# Reshaping a nanobody interface on a bacterial synthase

The target is 6-carboxy-5,6,7,8-tetrahydropterin synthase from bacteria, possibly one domain of it. The binder is a nanobody, a single antibody domain that binds through three loops, CDR1 to CDR3. Everything here, structures and outcomes alike, is computed; nothing has been measured in an assay.

Target sequence: MKTSITKICTFAAAHSLPGHQGKCRELHGHTYTLEVTVKGGVHSKGPAAGMVLDFADLERLMRRAVVDRLDHSHLNEVLDVVPTVEAIAGWAFARLTAQGLQVVRVRLWESPTSYAEVTA

Starting binder sequence: QVQLVESGGGSVQPGESLRLSCQASGRISRLDSMAWYRQAPGKQRELVARIYTSGSTAYGDSAWGRFTISRDNTRNTVYLQMTSLNVEDTAVYYCNGYRFPDSPDDDDEDYWGRGTQVTVSS

A model of the two together, with the target as the first chain:
């Protein structure tokens, strides 16, 4: 049996989409909501006994690997691709996977009604 | 800044156990995590296990239930205890140390050992 857990963080950042045929071509900001779902076995002993991973550890990894680089930043300067919500979500997925997490899903909201989702 | 040297590799038969060690030249307590990776011939390098400064661990699917990562900060050493080995575990095993940079403008610090061969054959 594999169990999954989800942690949610927010950050604010600005971007522009130079090829866009509307107001998104100009620099503008969003409050992003980052949801990360990871899976694993439930530990039987140690500091994470009864857990897939301590939520405090998952939050720390989300902050250190993703949020700290993006928060209060100009995303076009941080990412080497045009920073659509899809591209940012994919970048976050890759960075969290590199930390040893079995990432099932990253969902990145750029508004209360719009999100991109990257799955394993 | 940090040098990692693996030891404990060798040849064993299926079902047997091995313990790998990784000795660090610098203080491992400054690293955000340490890990074991492996690479079999013709395959991509894959995570075996990672241990974070909190003591929490993560395992790849192939290692779950059979392998245990641990560390001793006073000896600057990380271990991988491997049990119930099978032929698919044959690979070069690499020690990895990782640290997030102090400034978001700096690159991540990623340190790798040279590897130790583990061979499982009947």
């Amino acid at each position: 049996m594999k169990t999954s857990i989800t942690k949610i963080c927010t950050f604010a950042a600005a971007h522009s989409l130079p090829g866009h045929q509307g107001k998104c071509r100009e620099l503008h900001g969003h409050t992003y909501t980052l949801e990360v779902t990871v899976k694993g076995g439930v530990h039987s002993k140690g500091p994470a006994a009864g857990m897939v991973l301590d939520f405090a550890d998952l939050e720390r990894l989300m902050r250190r690997a993703v949020v700290d680089r993006l928060d209060h930043s100009h995303l076009n300067e941080v990412l080497d691709v045009v920073p659509t919500v899809e591209a940012i979500a994919g970048w976050a997925f890759a960075r969290l996977t590199a930390q040893g997490l079995q990432v099932v899903r990253v969902r990145l909201w750029e508004s209360p009604t719009s999100y991109a989702e990257v799955t394993a | 800044q940090v040098q990692l040297v693996e030891s404990g590799g060798g040849s064993v038969q299926p079902g047997e156990s091995l313990r790998l060690s990784c000795q660090a030249s610098g203080r491992i307590s400054r690293l955000d995590s340490m890990a074991w990776y492996r690479q079999a011939p013709g395959k991509q390098r894959e995570l075996v296990a990672r241990i974070y400064t909190s003591g929490s661990t993560a395992y790849g699917d192939s290692a779950w239930g059979r392998f245990t990562i641990s560390r001793d900060n006073t000896r600057n050493t990380v271990y991988l205890q491997m049990t119930s080995l099978n032929v698919e575990d044959t690979a070069v095993y690499y020690c990895n140390g990782y640290r997030f940079p102090d400034s978001p403008d700096d690159d991540d610090e990623d340190y790798w050992g040279r590897g130790t061969q583990v061979t499982v054959s009947s």

Residues are numbered sequentially along each chain. In the starting model, the binder sits over target helices carrying D57, L61, R64, R69, R95 and Q99, and over nearby loops. Charge matters at two places: the binder's D32 forms a salt bridge with R64, and its D108 with R69 and R95. Between them, F100 lies against L61, R64, A65 and Q99, while Y52 covers L61 and hydrogen-bonds to the backbone of Q99. S54 and S56 hydrogen-bond to D57. At the edge, the framework residue W64 rests on G41, V42 and H43, and D61 pairs with K2.

Each round alters the parent sequence, which is at first the starting design. A variant becomes the new parent only if it comes out ahead in the prediction.

## Round 1: G to E at position 55, A to R at 58, D to E at 108

In CDR2, G55 lightly touches the target's P47 and A58 its G100. In CDR3, D108 holds the salt bridge with R69 and R95. E at 108 keeps the negative charge on a longer side chain.

Predicted binding is far weaker, and the parent sequence stays. The model settles on no reliable placement, so new contacts cannot be read. The extra length at 108 may disturb the salt bridge, but three changes together leave the cause open.

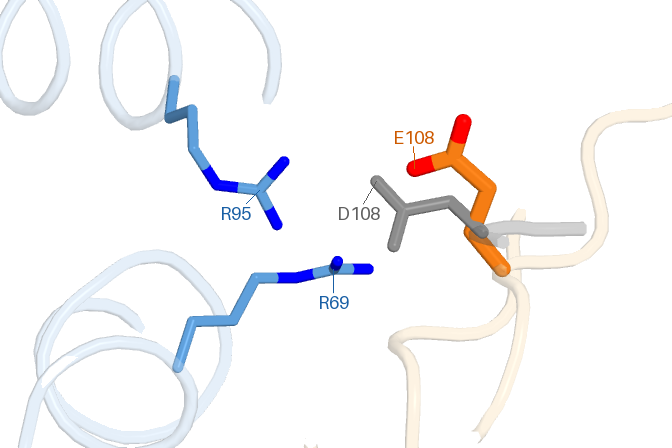
D to E at position 108, with the old side chain gray, the new one orange and the target's R69 and R95 blue. Throughout, dashed lines are the polar contacts of just the one model drawn; the description keeps to bonds found in a majority of the models.

## Round 2: Y to T at position 52, T to S at 53, S to D at 103

Y52 covers the target's L61 and bonds to the backbone of Q99. Neither T53 in CDR2 nor S103 in CDR3 has a steady contact with the target.

The variant comes out far behind in the prediction and is dropped, again without a dependable pose. T is much smaller than Y and has no ring to cover L61, a plausible weakness, though the other two changes cannot be excluded.

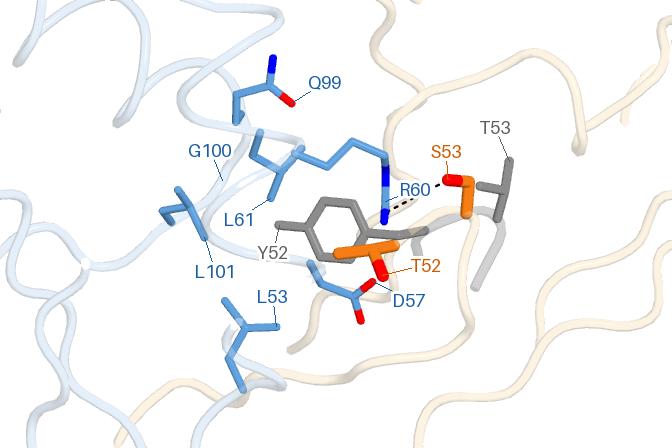
Y to T at position 52 and T to S at position 53, near the target's L61 and Q99.

## Round 3: S to W at position 56, T to S at 57, Y to W at 59

All three lie in CDR2. S56 hydrogen-bonds to D57 of the target, T57 to H43, and Y59 reaches Q102 through its own backbone.

The predicted effect is strongly negative, so the parent sequence is unchanged. No trustworthy pose emerges. W at 56 is far bulkier than S and may crowd the surface around D57, but the changes are not separated.

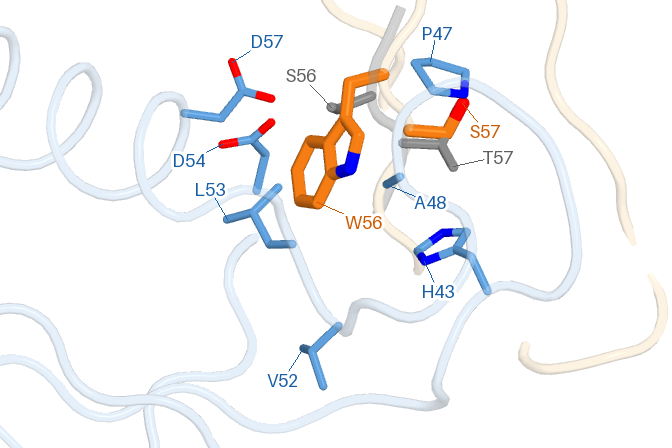
S to W at position 56 and T to S at position 57, near the target's D57 and H43.

## Round 4: S to D at position 56

This single change replaces the small, neutral S56, the partner of the target's D57, with an acid.

Predicted binding is weaker, though not drastically so, and S56 is kept. The binder shifts to a different pose in which D56 has no steady target contact. Two negative charges facing each other, D56 and D57, probably repel.

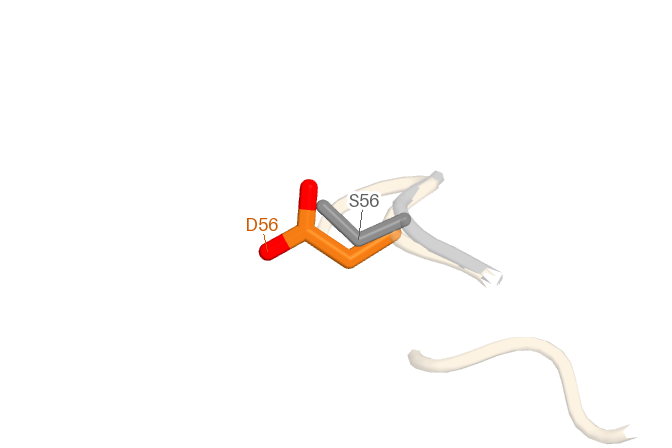
S to D at position 56, with the old binder laid onto the new pose and no target residue close enough to be drawn.

## Round 5: Y to L at position 52, Y to D at 98, D to T at 110

Y52 has the L61 and Q99 contacts described above. Y98, in CDR3, lies against the target's Q99, and D110 touches nothing steadily.

The variant falls far behind in the prediction, and the parent sequence carries on. Its placement is too uncertain to give contacts. L cannot make the side-chain hydrogen bond that Y52 makes, and D at 98 swaps a broad ring for a small charged group; either may contribute.

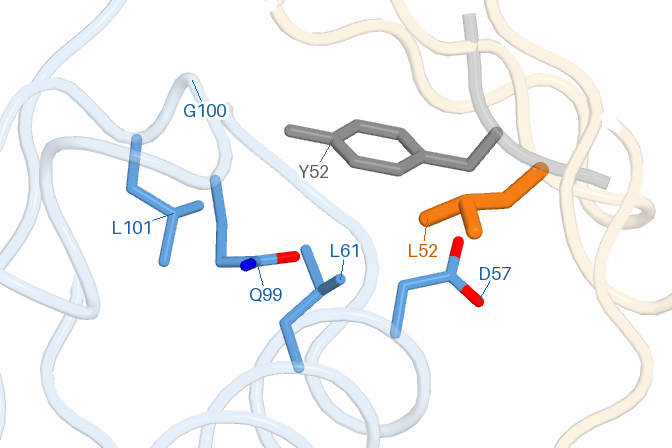
Y to L at position 52, near the target's L61 and Q99.

## Round 6: Y to F at position 98

F is Y without its hydroxyl group. Here the ring of Y98 lies against the target's Q99.

The predicted effect is positive, and F98 joins the parent sequence. The new ring still rests on Q99. Since Y98 made no recorded hydrogen bond to the target, the hydroxyl was probably dispensable, and losing it may spare the cost of burying a polar group.

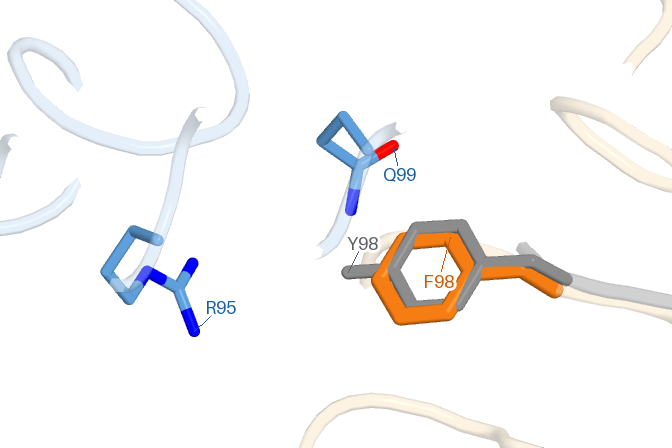
Y to F at position 98, beside the target's Q99 and R95.

## Round 7: S to E at position 56, F to I at 98, F to Y at 100

S56 bonds to the target's D57, F98 covers Q99, and F100 now lies against R64, A65 and Q99.

Predicted binding drops sharply, and none of the three is kept. The pose is unreliable. E at 56 again puts a negative charge near D57, which fits the weaker prediction for D there, but the two CDR3 changes could matter as much.

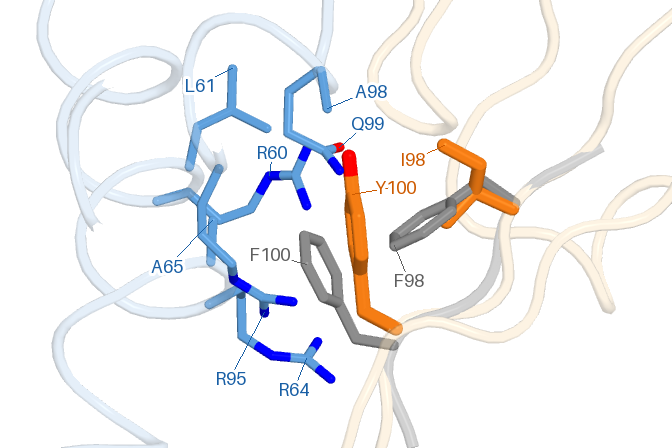
F to Y at position 100 and F to I at position 98, near the target's R64, A65 and Q99.

## Round 8: Y to L at position 52

The change from Round 5 returns alone, now beside F98. Y52 still covers the target's L61 and bonds to the backbone of Q99.

It comes out far behind in the prediction, so Y52 remains. No firm pose is found. With nothing else altered, the result points to position 52 itself: L is greasy enough for L61 but cannot replace the hydrogen bond.

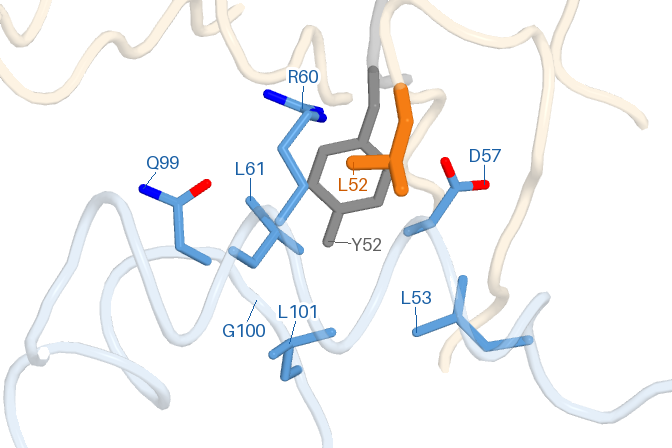
Y to L at position 52, near the target's L61, Q99 and D57.

## Round 9: T to S at position 53, D to L at 106, D to P at 107

T53 brushes the target's R60. In CDR3, D106 bonds to R69 through its backbone, and D107 lies only loosely against R69. Two acids near an arginine are thus removed.

The variant comes out ahead in the prediction, and all three changes enter the parent sequence. L106 keeps the backbone bond and P107 the loose contact, while S53 has no steady contact. The contacts hardly differ, so they do not explain the gain; they do show that the bond at 106 never needed the acid side chain.

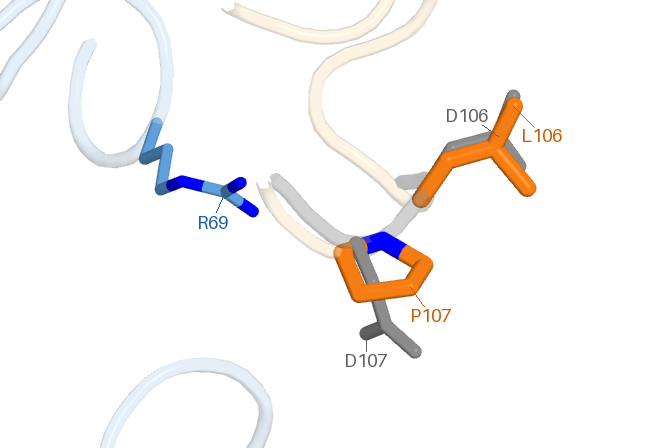
D to L at position 106 and D to P at position 107, beside the target's R69.

## Round 10: Y to L at position 52, A to I at 58, D to S at 105

Y52 has its usual contacts with L61 and Q99. A58 lightly touches the target's G100, and D105 touches nothing steadily.

This time predicted binding is stronger, and L52, I58 and S105 are carried forward. L52 now lies against D57, giving up the L61 and Q99 contacts. I58 brushes L53, L61, Q99, G100 and L101, S105 grazes R69, and D32 adds R60 to its salt bridge. Y59 loses its backbone bond to Q102. The larger greasy side chain of I58 may compensate for the lost Y52, but this round does not isolate it.

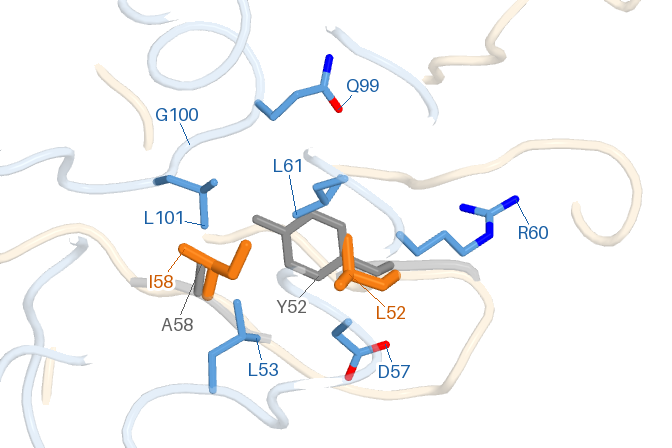
Y to L at position 52 and A to I at position 58, near the target's D57, L61 and L101.

## Round 11: D to I at position 32, L to H at 52, T to L at 57

D32 now pairs with both R60 and R64 of the target. L52 lies against D57, and T57 lightly touches H43.

The predicted effect is strongly negative, and the parent sequence stands. H52 reaches L61 and Q99, including the Q99 backbone; S53 bonds to R64, S56 rests on D57 and I58 on L101. Yet S54 loses its bond to D57, L106 its backbone bond to R69, and L57 its touch on H43. I32 lies on R64 but, being uncharged, cannot form a salt bridge, a likely part of the loss.

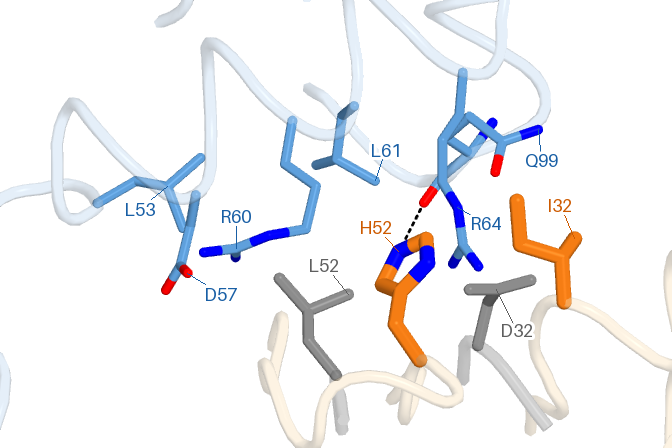
L to H at position 52 and D to I at position 32, near the target's R60, R64 and Q99.

## Round 12: Y to W at position 59, F to E at 100, S to T at 105

Y59 makes slight contact with the target's H43 and Q102, and S105 with R69. F100 lies across L61, R64, A65 and Q99.

Predicted binding is much weaker, and nothing is carried forward. The pose cannot be trusted. E might attract R64, but it lacks a ring and suits L61 and A65 poorly, which may outweigh that attraction.

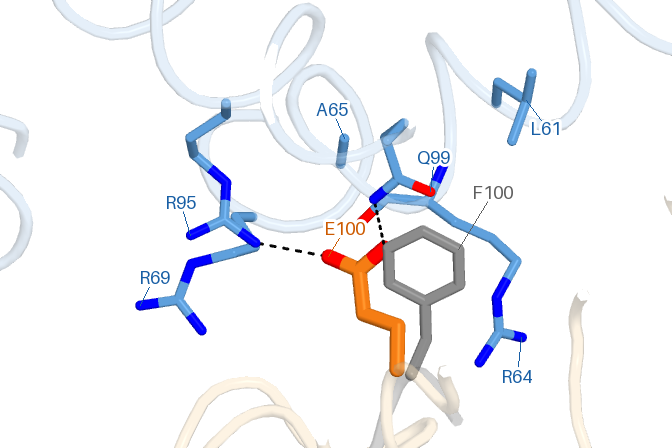
F to E at position 100, near the target's L61, R64, A65 and Q99.

## Round 13: L to R at position 52

L52 rests against the target's D57, an acid that might seem to invite a positive partner.

Even so, the variant lands far behind in the prediction, and L52 stays. R52 instead covers L61 and bonds to the backbone of Q99, and I58 settles on L101. D32 loses its salt bridge with R60, and S54 its bond to D57. A positive charge close to R60 and R64 is probably unwelcome.

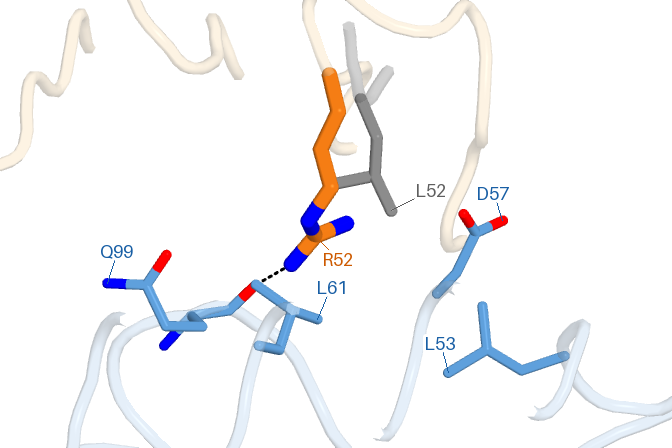
L to R at position 52, near the target's D57, L61 and Q99.

## Round 14: D to A at position 32, L to I at 52, P to G at 104

D32 pairs with the target's R60 and R64, L52 lies on D57, and P104 both rests on R69 and bonds to it through its backbone.

The prediction turns strongly against this variant, and the parent sequence is retained. No dependable contacts result. A has no charge to offer the two arginines, a reasonable suspect among the three.

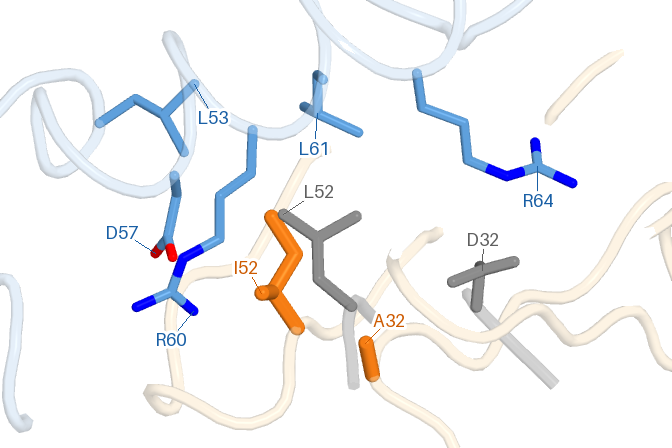
L to I at position 52 and D to A at position 32, near the target's D57, R60 and R64.

## Round 15: D to H at position 32, I to T at 58, F to S at 100

D32 holds its two arginines, I58 brushes the patch from L53 to L101, and F100 covers L61, R64, A65 and Q99.

Predicted binding is far weaker, and all three changes are discarded. The placement is unresolved. The variant gives up a negative charge at 32 and a large ring at 100, and either loss could hurt.

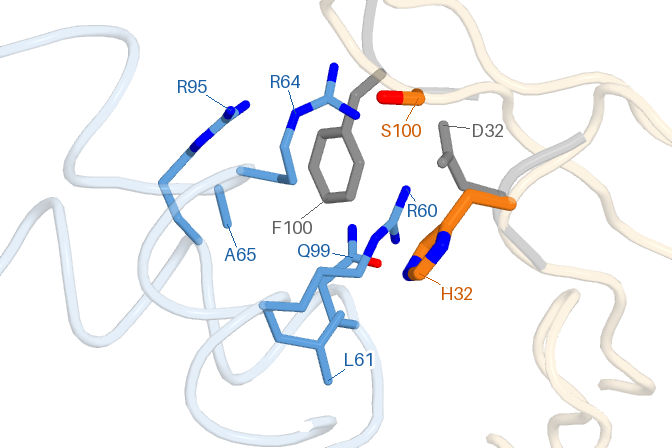
F to S at position 100 and D to H at position 32, near the target's R60, R64 and L61.

## Round 16: D to G at position 32, T to N at 57, I to V at 58

D32 again faces the target's R60 and R64. T57 lightly touches H43, and I58 brushes L53, L61, Q99, G100 and L101.

The variant trails far behind in the prediction, leaving the parent sequence as it was. No clear pose appears. V is only slightly smaller than I, whereas G removes the charged side chain at 32 entirely, so the latter looks the likelier problem.

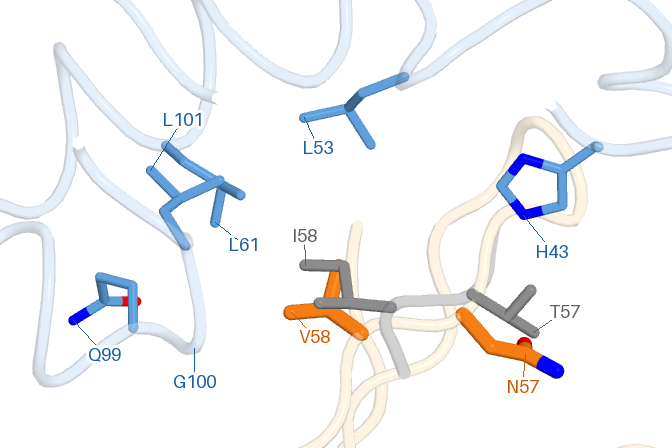
I to V at position 58 and T to N at position 57, near the target's L61, L101 and H43.

## Round 17: D to R at position 32, P to G at 101, D to R at 108

D32 pairs with the target's R60 and R64, and D108 with R69 and R95. P101 bonds to R64 through its backbone.

The predicted effect is strongly negative, and the parent sequence holds. Contacts cannot be assigned. Both charge swaps set arginine against arginine, so repulsion is the natural inference, though G101 may add to the damage.

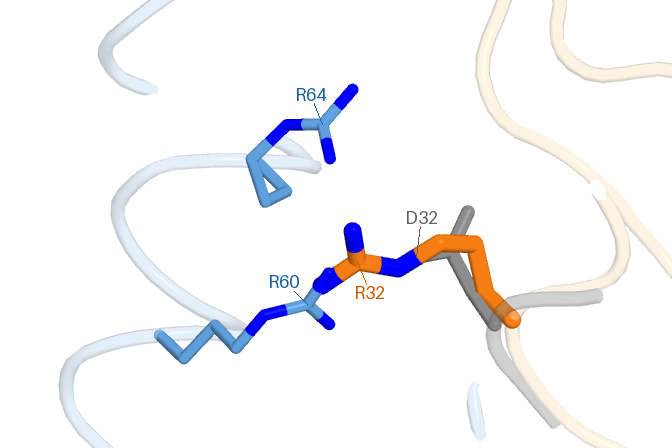
D to R at position 32, facing the target's R60 and R64.

## Round 18: S to D at position 56, S to R at 105, D to F at 108

S56 bonds to the target's D57, S105 grazes R69, and D108 bridges R69 and R95.

Predicted binding is far weaker, and the changes are rejected. The binder adopts a different pose: F108 lies against A12, G29 and H30, while D56 and R105 have no steady contact. F cannot form the salt bridge with R69 and R95, which may help explain the shift.

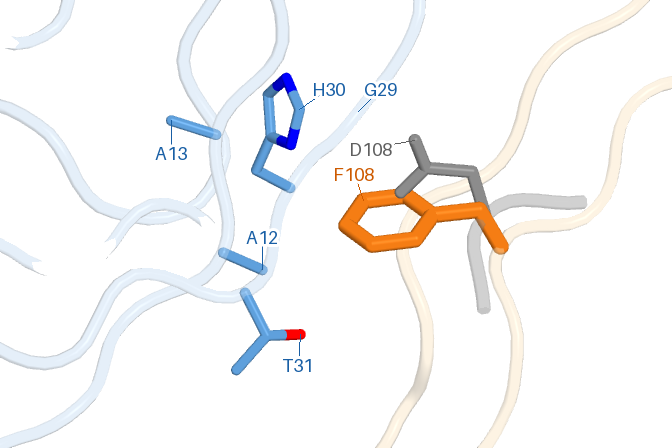
D to F at position 108, with the old binder laid onto the new pose near the target's A12, G29 and H30.

## The final design

The overall best is the parent sequence left by Round 10. It differs from the start by Y to L at 52, T to S at 53, A to I at 58, Y to F at 98, D to S at 105, D to L at 106 and D to P at 107, and its predicted binding is far stronger than the starting design's.

Final binder sequence: QVQLVESGGGSVQPGESLRLSCQASGRISRLDSMAWYRQAPGKQRELVARILSSGSTIYGDSAWGRFTISRDNTRNTVYLQMTSLNVEDTAVYYCNGFRFPDSPSLPDEDYWGRGTQVTVSS

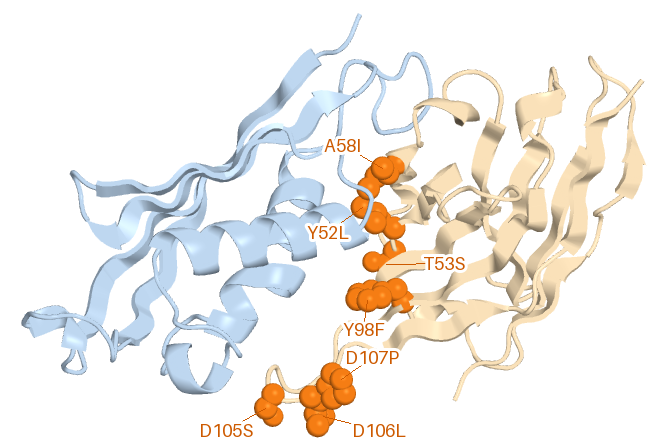
The whole final complex, with the target pale blue, the binder pale orange and the side chains that differ from the start shown as orange spheres.

## What this target wants from a binder

The predictions favor acids facing the target's arginines: D32 toward R60 and R64, D108 toward R69 and R95. Every variant that replaces either one falls far behind, even with E at 108, though always alongside other changes. Not every acid nearby is needed, since the prediction improves when those at 105, 106 and 107 go, in two grouped rounds.

Position 100 favors F, over L61, R64, A65 and Q99; Y, E and S all appear in failing groups. Position 98 also favors F, and there the gain over Y is isolated. Near D57, a small neutral S at 56 is preferred. D alone weakens the prediction, and E and W fail in company.

Position 52 depends on its surroundings. L fails alone in place of Y, yet belongs to the best design once the changes at 53, 106 and 107 are in place and I58 and S105 arrive with it. From there, R alone is strongly disfavored. I at 58 is a reasonable choice, though its own share is unproven.

The backbone bonds to R69 from 104 and 106 and to R64 from 101 are worth preserving, as is the unaltered framework: L47 on G100, D61 with K2, and W64 over G41, V42 and H43. The main things to avoid are positive charge facing the arginines, negative charge facing D57, and judging a change by its new contacts alone: R52 gains some and still loses in the prediction.